# Mutations in a nanobody designed against a Daphnia RGS domain-containing protein

The target is an RGS domain-containing protein from Daphnia.

Target sequence: MADPDLKSIPKKTLKKVIQECNLSALLSSDEGQAFFKSYLSHHPEHSKYWDFYNSVSEIILNSDNQEQQLDSIKECFEKHISIGADSEDRVDACIQNRADVDNLSKAINEKDCENLQKILSEKQQSAFEYLNQEAFLPLLPEFKGCTSKKTSCDLS

Starting nanobody (VHH), numbered sequentially like the target: QVQLVESGGGSVQPGESLRLSCQASGRISTIERMAWYRQAPGKQRELVARILKDGKIGYGDSAWGRFTISRDNTRNTVYLQMTSLNVEDTAVYYCNGIINLYPYGGRLEFYWGRGTQVTVSS

All structures and effects described here come from computational predictions evaluated at the interface, and none is measured.

## Binder positions facing the target's I60 and L61

The first mutant carries F110L in the binder's CDR3, where the phenylalanine rests against the target's helical residues I60, Q117, K118 and S121. Predicted affinity following F110L turns out far lower than that of the starting design. The mutant has no reliable bound arrangement, so no contacts can be assigned to the leucine. Although still hydrophobic, leucine is smaller and lacks a flat ring, and it probably cannot span the same surface. The starting sequence remains the working design.

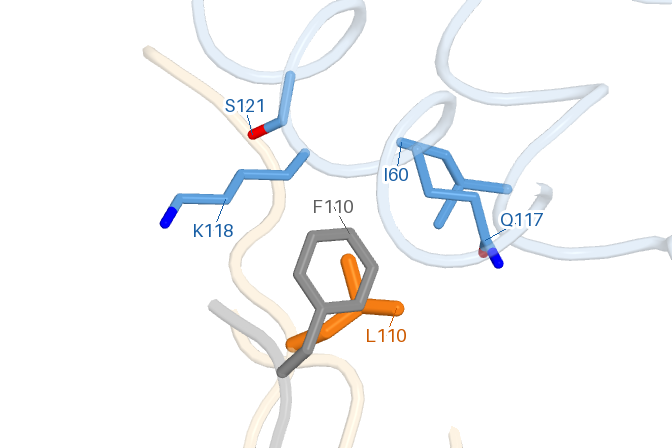
F110L is shown with target residues I60, Q117, K118 and S121, with the old side chain in gray, the new one in orange and the target's residues in blue. Only one of the repeated predictions is pictured each time, with dashes for its possible hydrogen bonds; the description keeps to bonds found in a majority of the models.

L52F alters CDR2, replacing a leucine that packs against the target's L61. When L52F is introduced, the modelled complex is much weaker, and the mutation is dropped. Again the nanobody cannot be placed with confidence. A rigid aromatic ring may fit poorly where a compact, branched side chain meets the target's leucine.

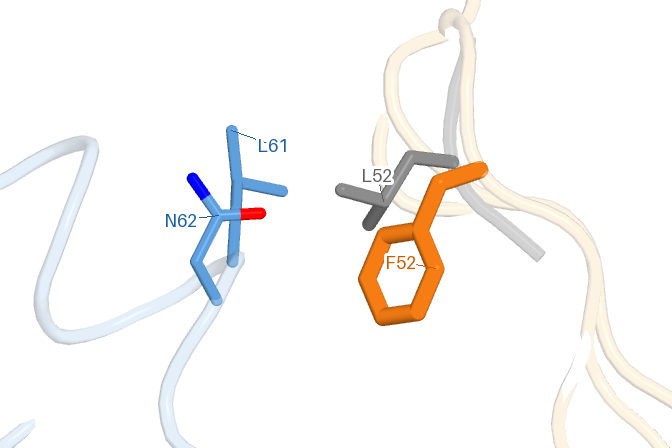
L52F is shown beside target residues L61 and N62.

F110Y adds a hydroxyl to the CDR3 ring that lies against the target's I60, Q117, K118 and S121. Relative to the working design, F110Y greatly weakens the predicted association, and phenylalanine is retained. No dependable pose emerges. The hydroxyl may lack room, or may be shielded from water without finding a hydrogen-bond partner. Together with F110L, this suggests that neither hydrophobicity nor an aromatic ring is sufficient, and that the particular shape of phenylalanine matters.

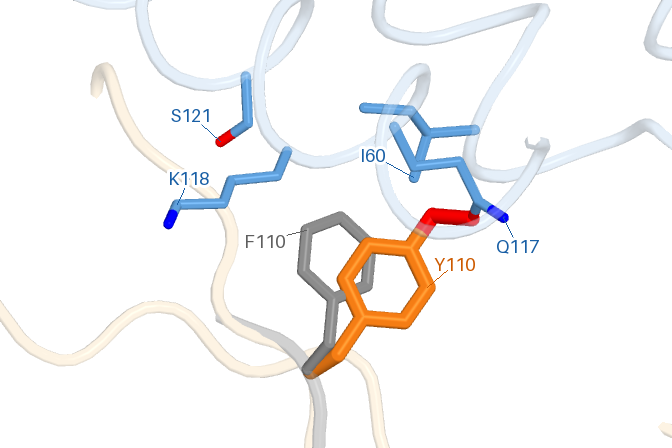
F110Y is shown with target residues I60, Q117, K118 and S121.

## CDR3 along the target's helices

Y104G removes a large side chain from the middle of CDR3. The tyrosine packs against the target's S24, L27 and F128 and hydrogen-bonds to Q33, while its backbone bonds to S24. Given Y104G, binding is expected to improve, and this mutant becomes the working design.

The glycine keeps only the backbone hydrogen bond to S24. Nearby, the binder's G106 gains a backbone hydrogen bond to the target's Y53, while the binder's R107 loses its packing on S121 and E122 and its salt bridge with E122. Since the design improves despite these losses, the likely explanation lies in the loop's shape. Glycine allows backbone angles that tyrosine disfavors, and may let CDR3 settle more comfortably against the target.

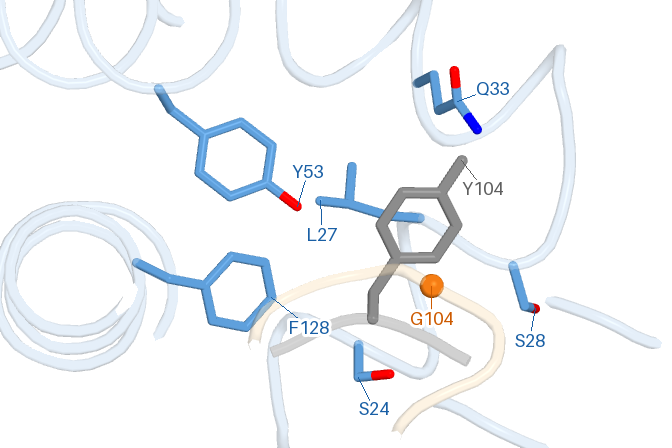
Y104G is shown with target residues S24, L27, S28, Q33, Y53 and F128.

I98Q places an amide near the start of CDR3, where isoleucine contacts the target's I60 and L61. When introduced into this binder, I98Q is predicted to impair binding severely, and it is not kept. The mutant lacks a credible docked position. The side chains of I60 and L61 offer no hydrogen-bond partners, so glutamine would probably give up its contact with water and receive little in return.

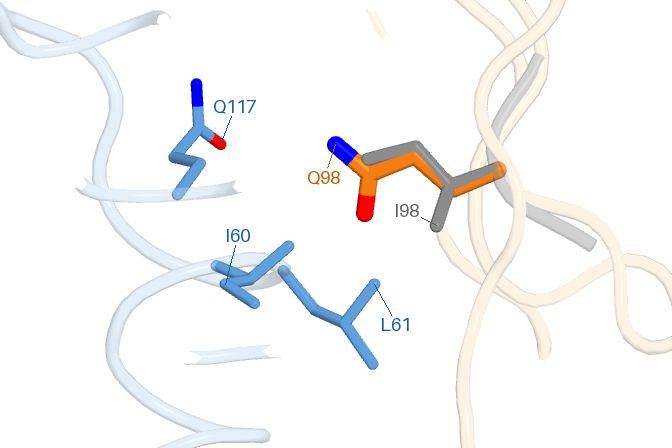
I98Q, laid onto the earlier design's pose, is shown with target residues I60, L61 and Q117.

F110L is next made in the Y104G background, in which the binder's F110 touches the target's I60, Q117 and S121. Computed affinity following F110L turns out far lower here too, leaving the working design as it is. As before, no trustworthy pose is found. The apparent need for phenylalanine therefore persists after the change in the middle of the loop.

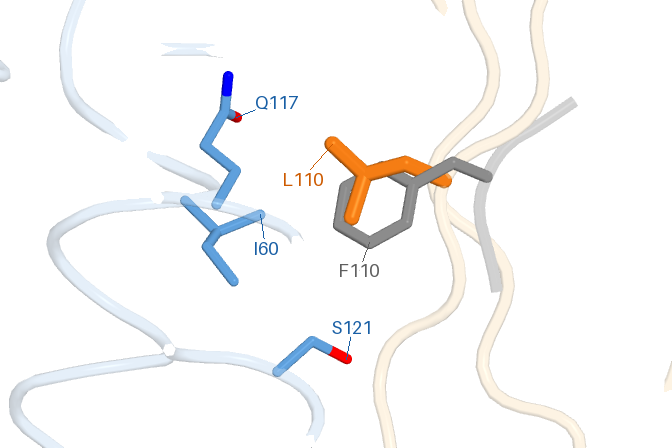
F110L in the Y104G background is shown with target residues I60, Q117 and S121.

P103G replaces a CDR3 proline that only grazes the target's K16 and S24. When P103G is introduced, the predicted complex is much weaker, so the proline stays. The glycine still brushes S24, and so small a change in contact does not explain the result. Proline restricts the backbone, whereas this mutant has consecutive glycines from position 103 to 106. The loop may become too flexible to hold its binding shape.

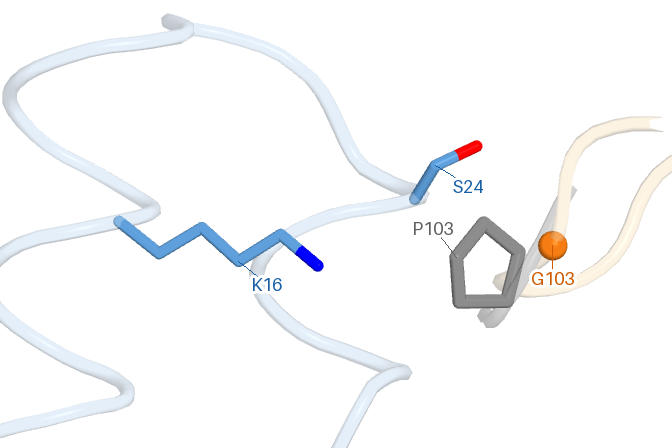
P103G is shown with target residues K16 and S24.

## The rim and center of the contact surface

K56S+L101A shortens a lysine in CDR2 and a leucine in CDR3, neither of which is in sustained contact with the target. Relative to the working design, K56S+L101A strengthens the modelled association, and both mutations are carried forward alongside Y104G. Neither new residue makes a lasting contact, so the interface gives no direct explanation. An indirect effect on loop conformation or surface charge is possible. Because the mutations are made together, the gain cannot be assigned to either one.

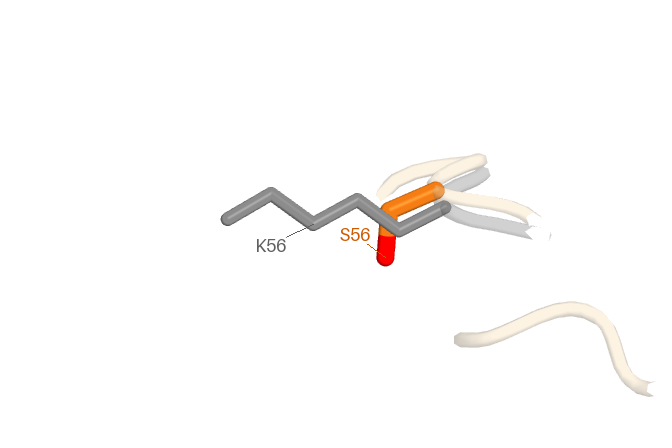
K56S is shown with no target residue near enough to be drawn.

I98D substitutes a short, negatively charged side chain for the CDR3 isoleucine that meets the target's I60 and L61. Given I98D, the model expects sharply diminished binding, and the working design is unchanged. No convincing placement on the target results. A carboxylate is costly to remove from water, and these hydrocarbon side chains cannot compensate for its charge, which probably explains the loss.

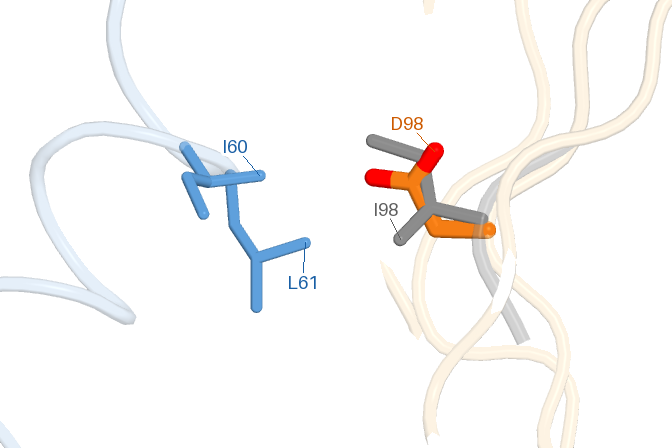
I98D, laid onto the earlier design's pose, is shown with target residues I60 and L61.

Y102Q exchanges an aromatic CDR3 residue, in only slight contact with the target's S24, for a flexible polar one. When introduced into this binder, Y102Q impairs predicted binding, and tyrosine is retained. The glutamine actually packs more fully against S24, so this contact does not account for the decline. The tyrosine ring may help to organize the loop in a way that glutamine cannot.

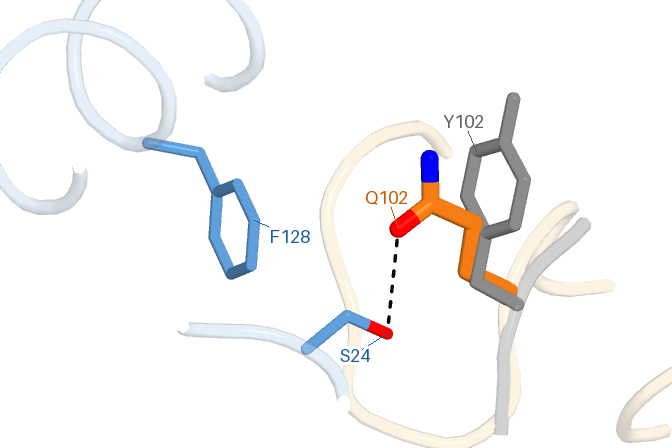
Y102Q is shown with target residues S24 and F128.

I98K puts a long, positively charged side chain in place of the binder isoleucine that packs against the target's I60 and L61. Predicted affinity following I98K turns out far lower, and the mutation is discarded. This mutant, too, has no well-defined bound pose. A neutral amide, an acid and a base have now given the same result, which points to a need for a nonpolar side chain at position 98. The branched shape of isoleucine may also contribute.

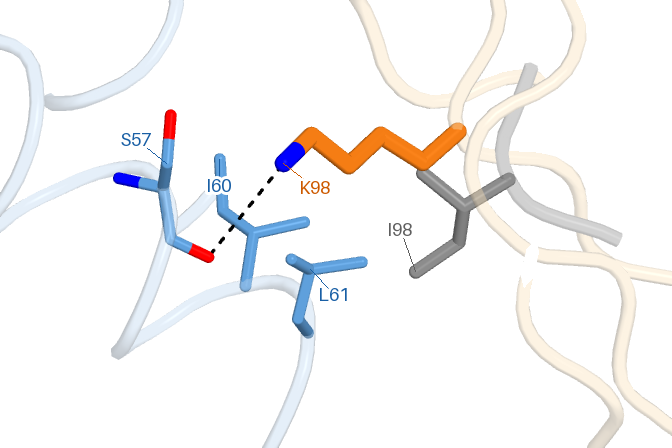
I98K is shown with target residues S57, I60 and L61.

N100G removes the side chain of a CDR3 asparagine that lightly touches the target's Y53. When N100G is introduced, the computed complex is weaker, and the working design keeps its asparagine.

The glycine has no persistent contact with the target, and the interface shifts elsewhere. The binder's Y102 now packs on Y53 and hydrogen-bonds to N54, and its R50 packs on D64. However, the binder's E32 and L52 both lose their packing against the target's L61. A plausible reading is that a side chain at position 100 helps to seat the nanobody, and that the new contacts do not make up for poorer coverage of L61.

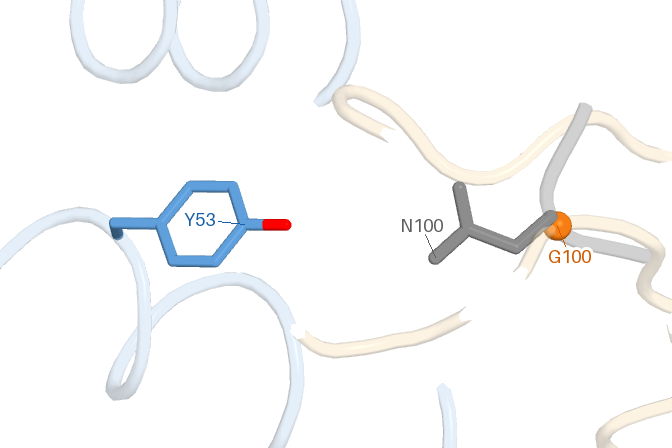
N100G is shown beside target residue Y53.

## Around the target's Y53 to D64 segment

L52M replaces the CDR2 leucine that lies against the target's L61 with an unbranched hydrophobic residue. Relative to the working design, L52M greatly weakens the predicted association and is not adopted. Methionine still packs on L61, and the binder's L108 gains a backbone hydrogen bond to the target's S121, so the contacts alone do not explain the drop. Taken with L52F, the result suggests that this position depends on the size and branching of leucine as well as its nonpolar character.

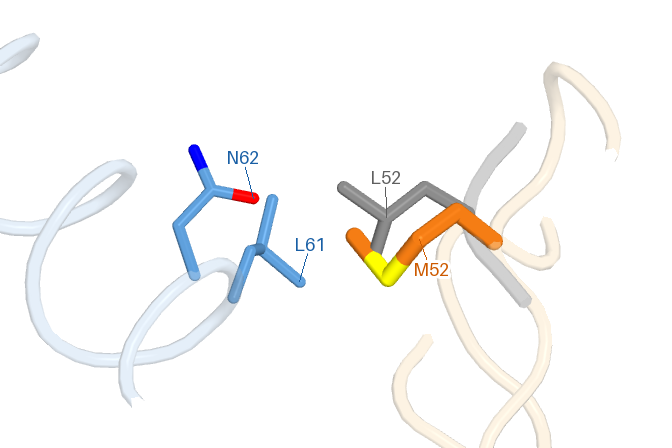
L52M is shown with target residues L61 and N62.

R50K conserves the positive charge of a CDR2 arginine that forms a salt bridge with D64, in a loop of the target. Given R50K, binding is expected to be greatly diminished, and arginine stays. Lysine preserves the salt bridge and adds a hydrogen bond to the backbone of the target's N62, while the binder's L108 again gains a backbone bond to S121. These contacts do not reveal the cause of the loss. Arginine's broad, planar guanidinium group may hold D64 in a geometry that lysine's amine cannot reproduce.

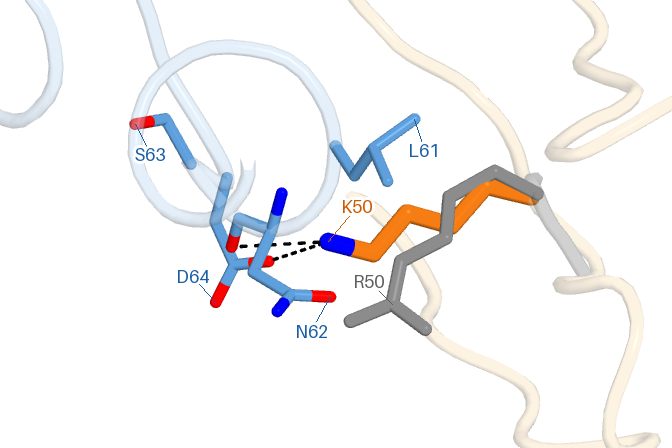
R50K is shown with target residues L61, N62, S63 and D64.

N100R installs a long, basic side chain in place of the CDR3 asparagine that skims the target's Y53. When introduced into this binder, N100R improves modelled binding, and the mutant becomes the working design.

The arginine hydrogen-bonds to the target's Y53 and S57. Further along the loop, the binder's Y102 gains a hydrogen bond to Q125 and packs on F128, and its R107 gains a hydrogen bond to S121. Arginine probably reaches polar groups that asparagine is too short to engage, steadying the rest of CDR3. This fits the decline seen with glycine, which has no side chain to offer.

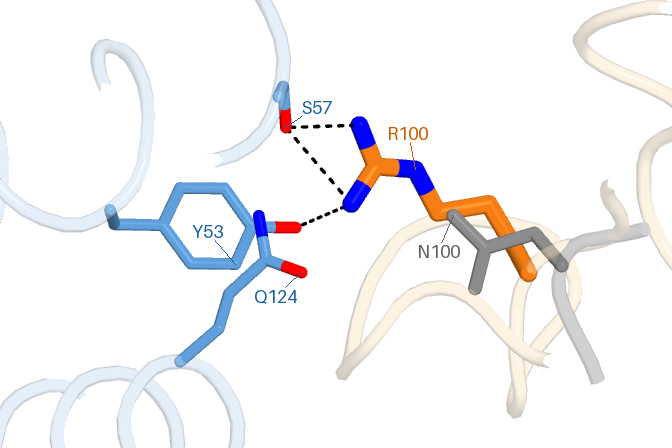
N100R is shown with target residues Y53, S57 and Q124.

## The resulting design and the target's preferences

The best design overall carries K56S+N100R+L101A+Y104G. Its interface is predicted with confidence, and its computed binding is far better than that of the starting nanobody.

Final sequence: QVQLVESGGGSVQPGESLRLSCQASGRISTIERMAWYRQAPGKQRELVARILKDGSIGYGDSAWGRFTISRDNTRNTVYLQMTSLNVEDTAVYYCNGIIRAYPGGGRLEFYWGRGTQVTVSS

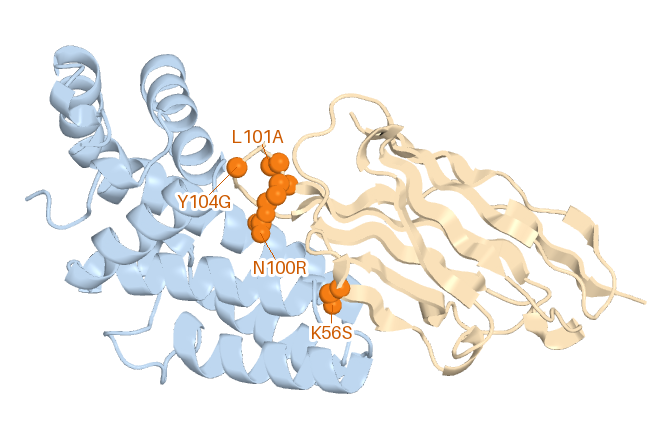
The whole final complex is shown with the target in pale blue, the binder in pale orange and the side chains that differ from the start as orange spheres.

The predictions favor closely fitted nonpolar side chains over the target's I60 and L61, supplied by the binder's L52, I98 and F110. The binder's L108 also covers this patch, and its E32 and R33 flank L61, although these positions are untested. Around the patch, the preferred residues are arginine at binder position 50 for the target's D64, and a long hydrogen-bond donor such as arginine at 100 for Y53 and S57. In the middle of CDR3, the models favor tyrosine at 102, proline at 103 and glycine at 104, with the loop's backbone bonding to the target's S24, Y53, S121, Q124 and Q125. The smaller residues at 56 and 101 are supported only as a pair.

The predictions argue against polar or charged residues at 98, glycine at 100 or 103, and glutamine at 102. They also disfavor seemingly conservative replacements: lysine at 50, methionine or phenylalanine at 52, and leucine or tyrosine at 110.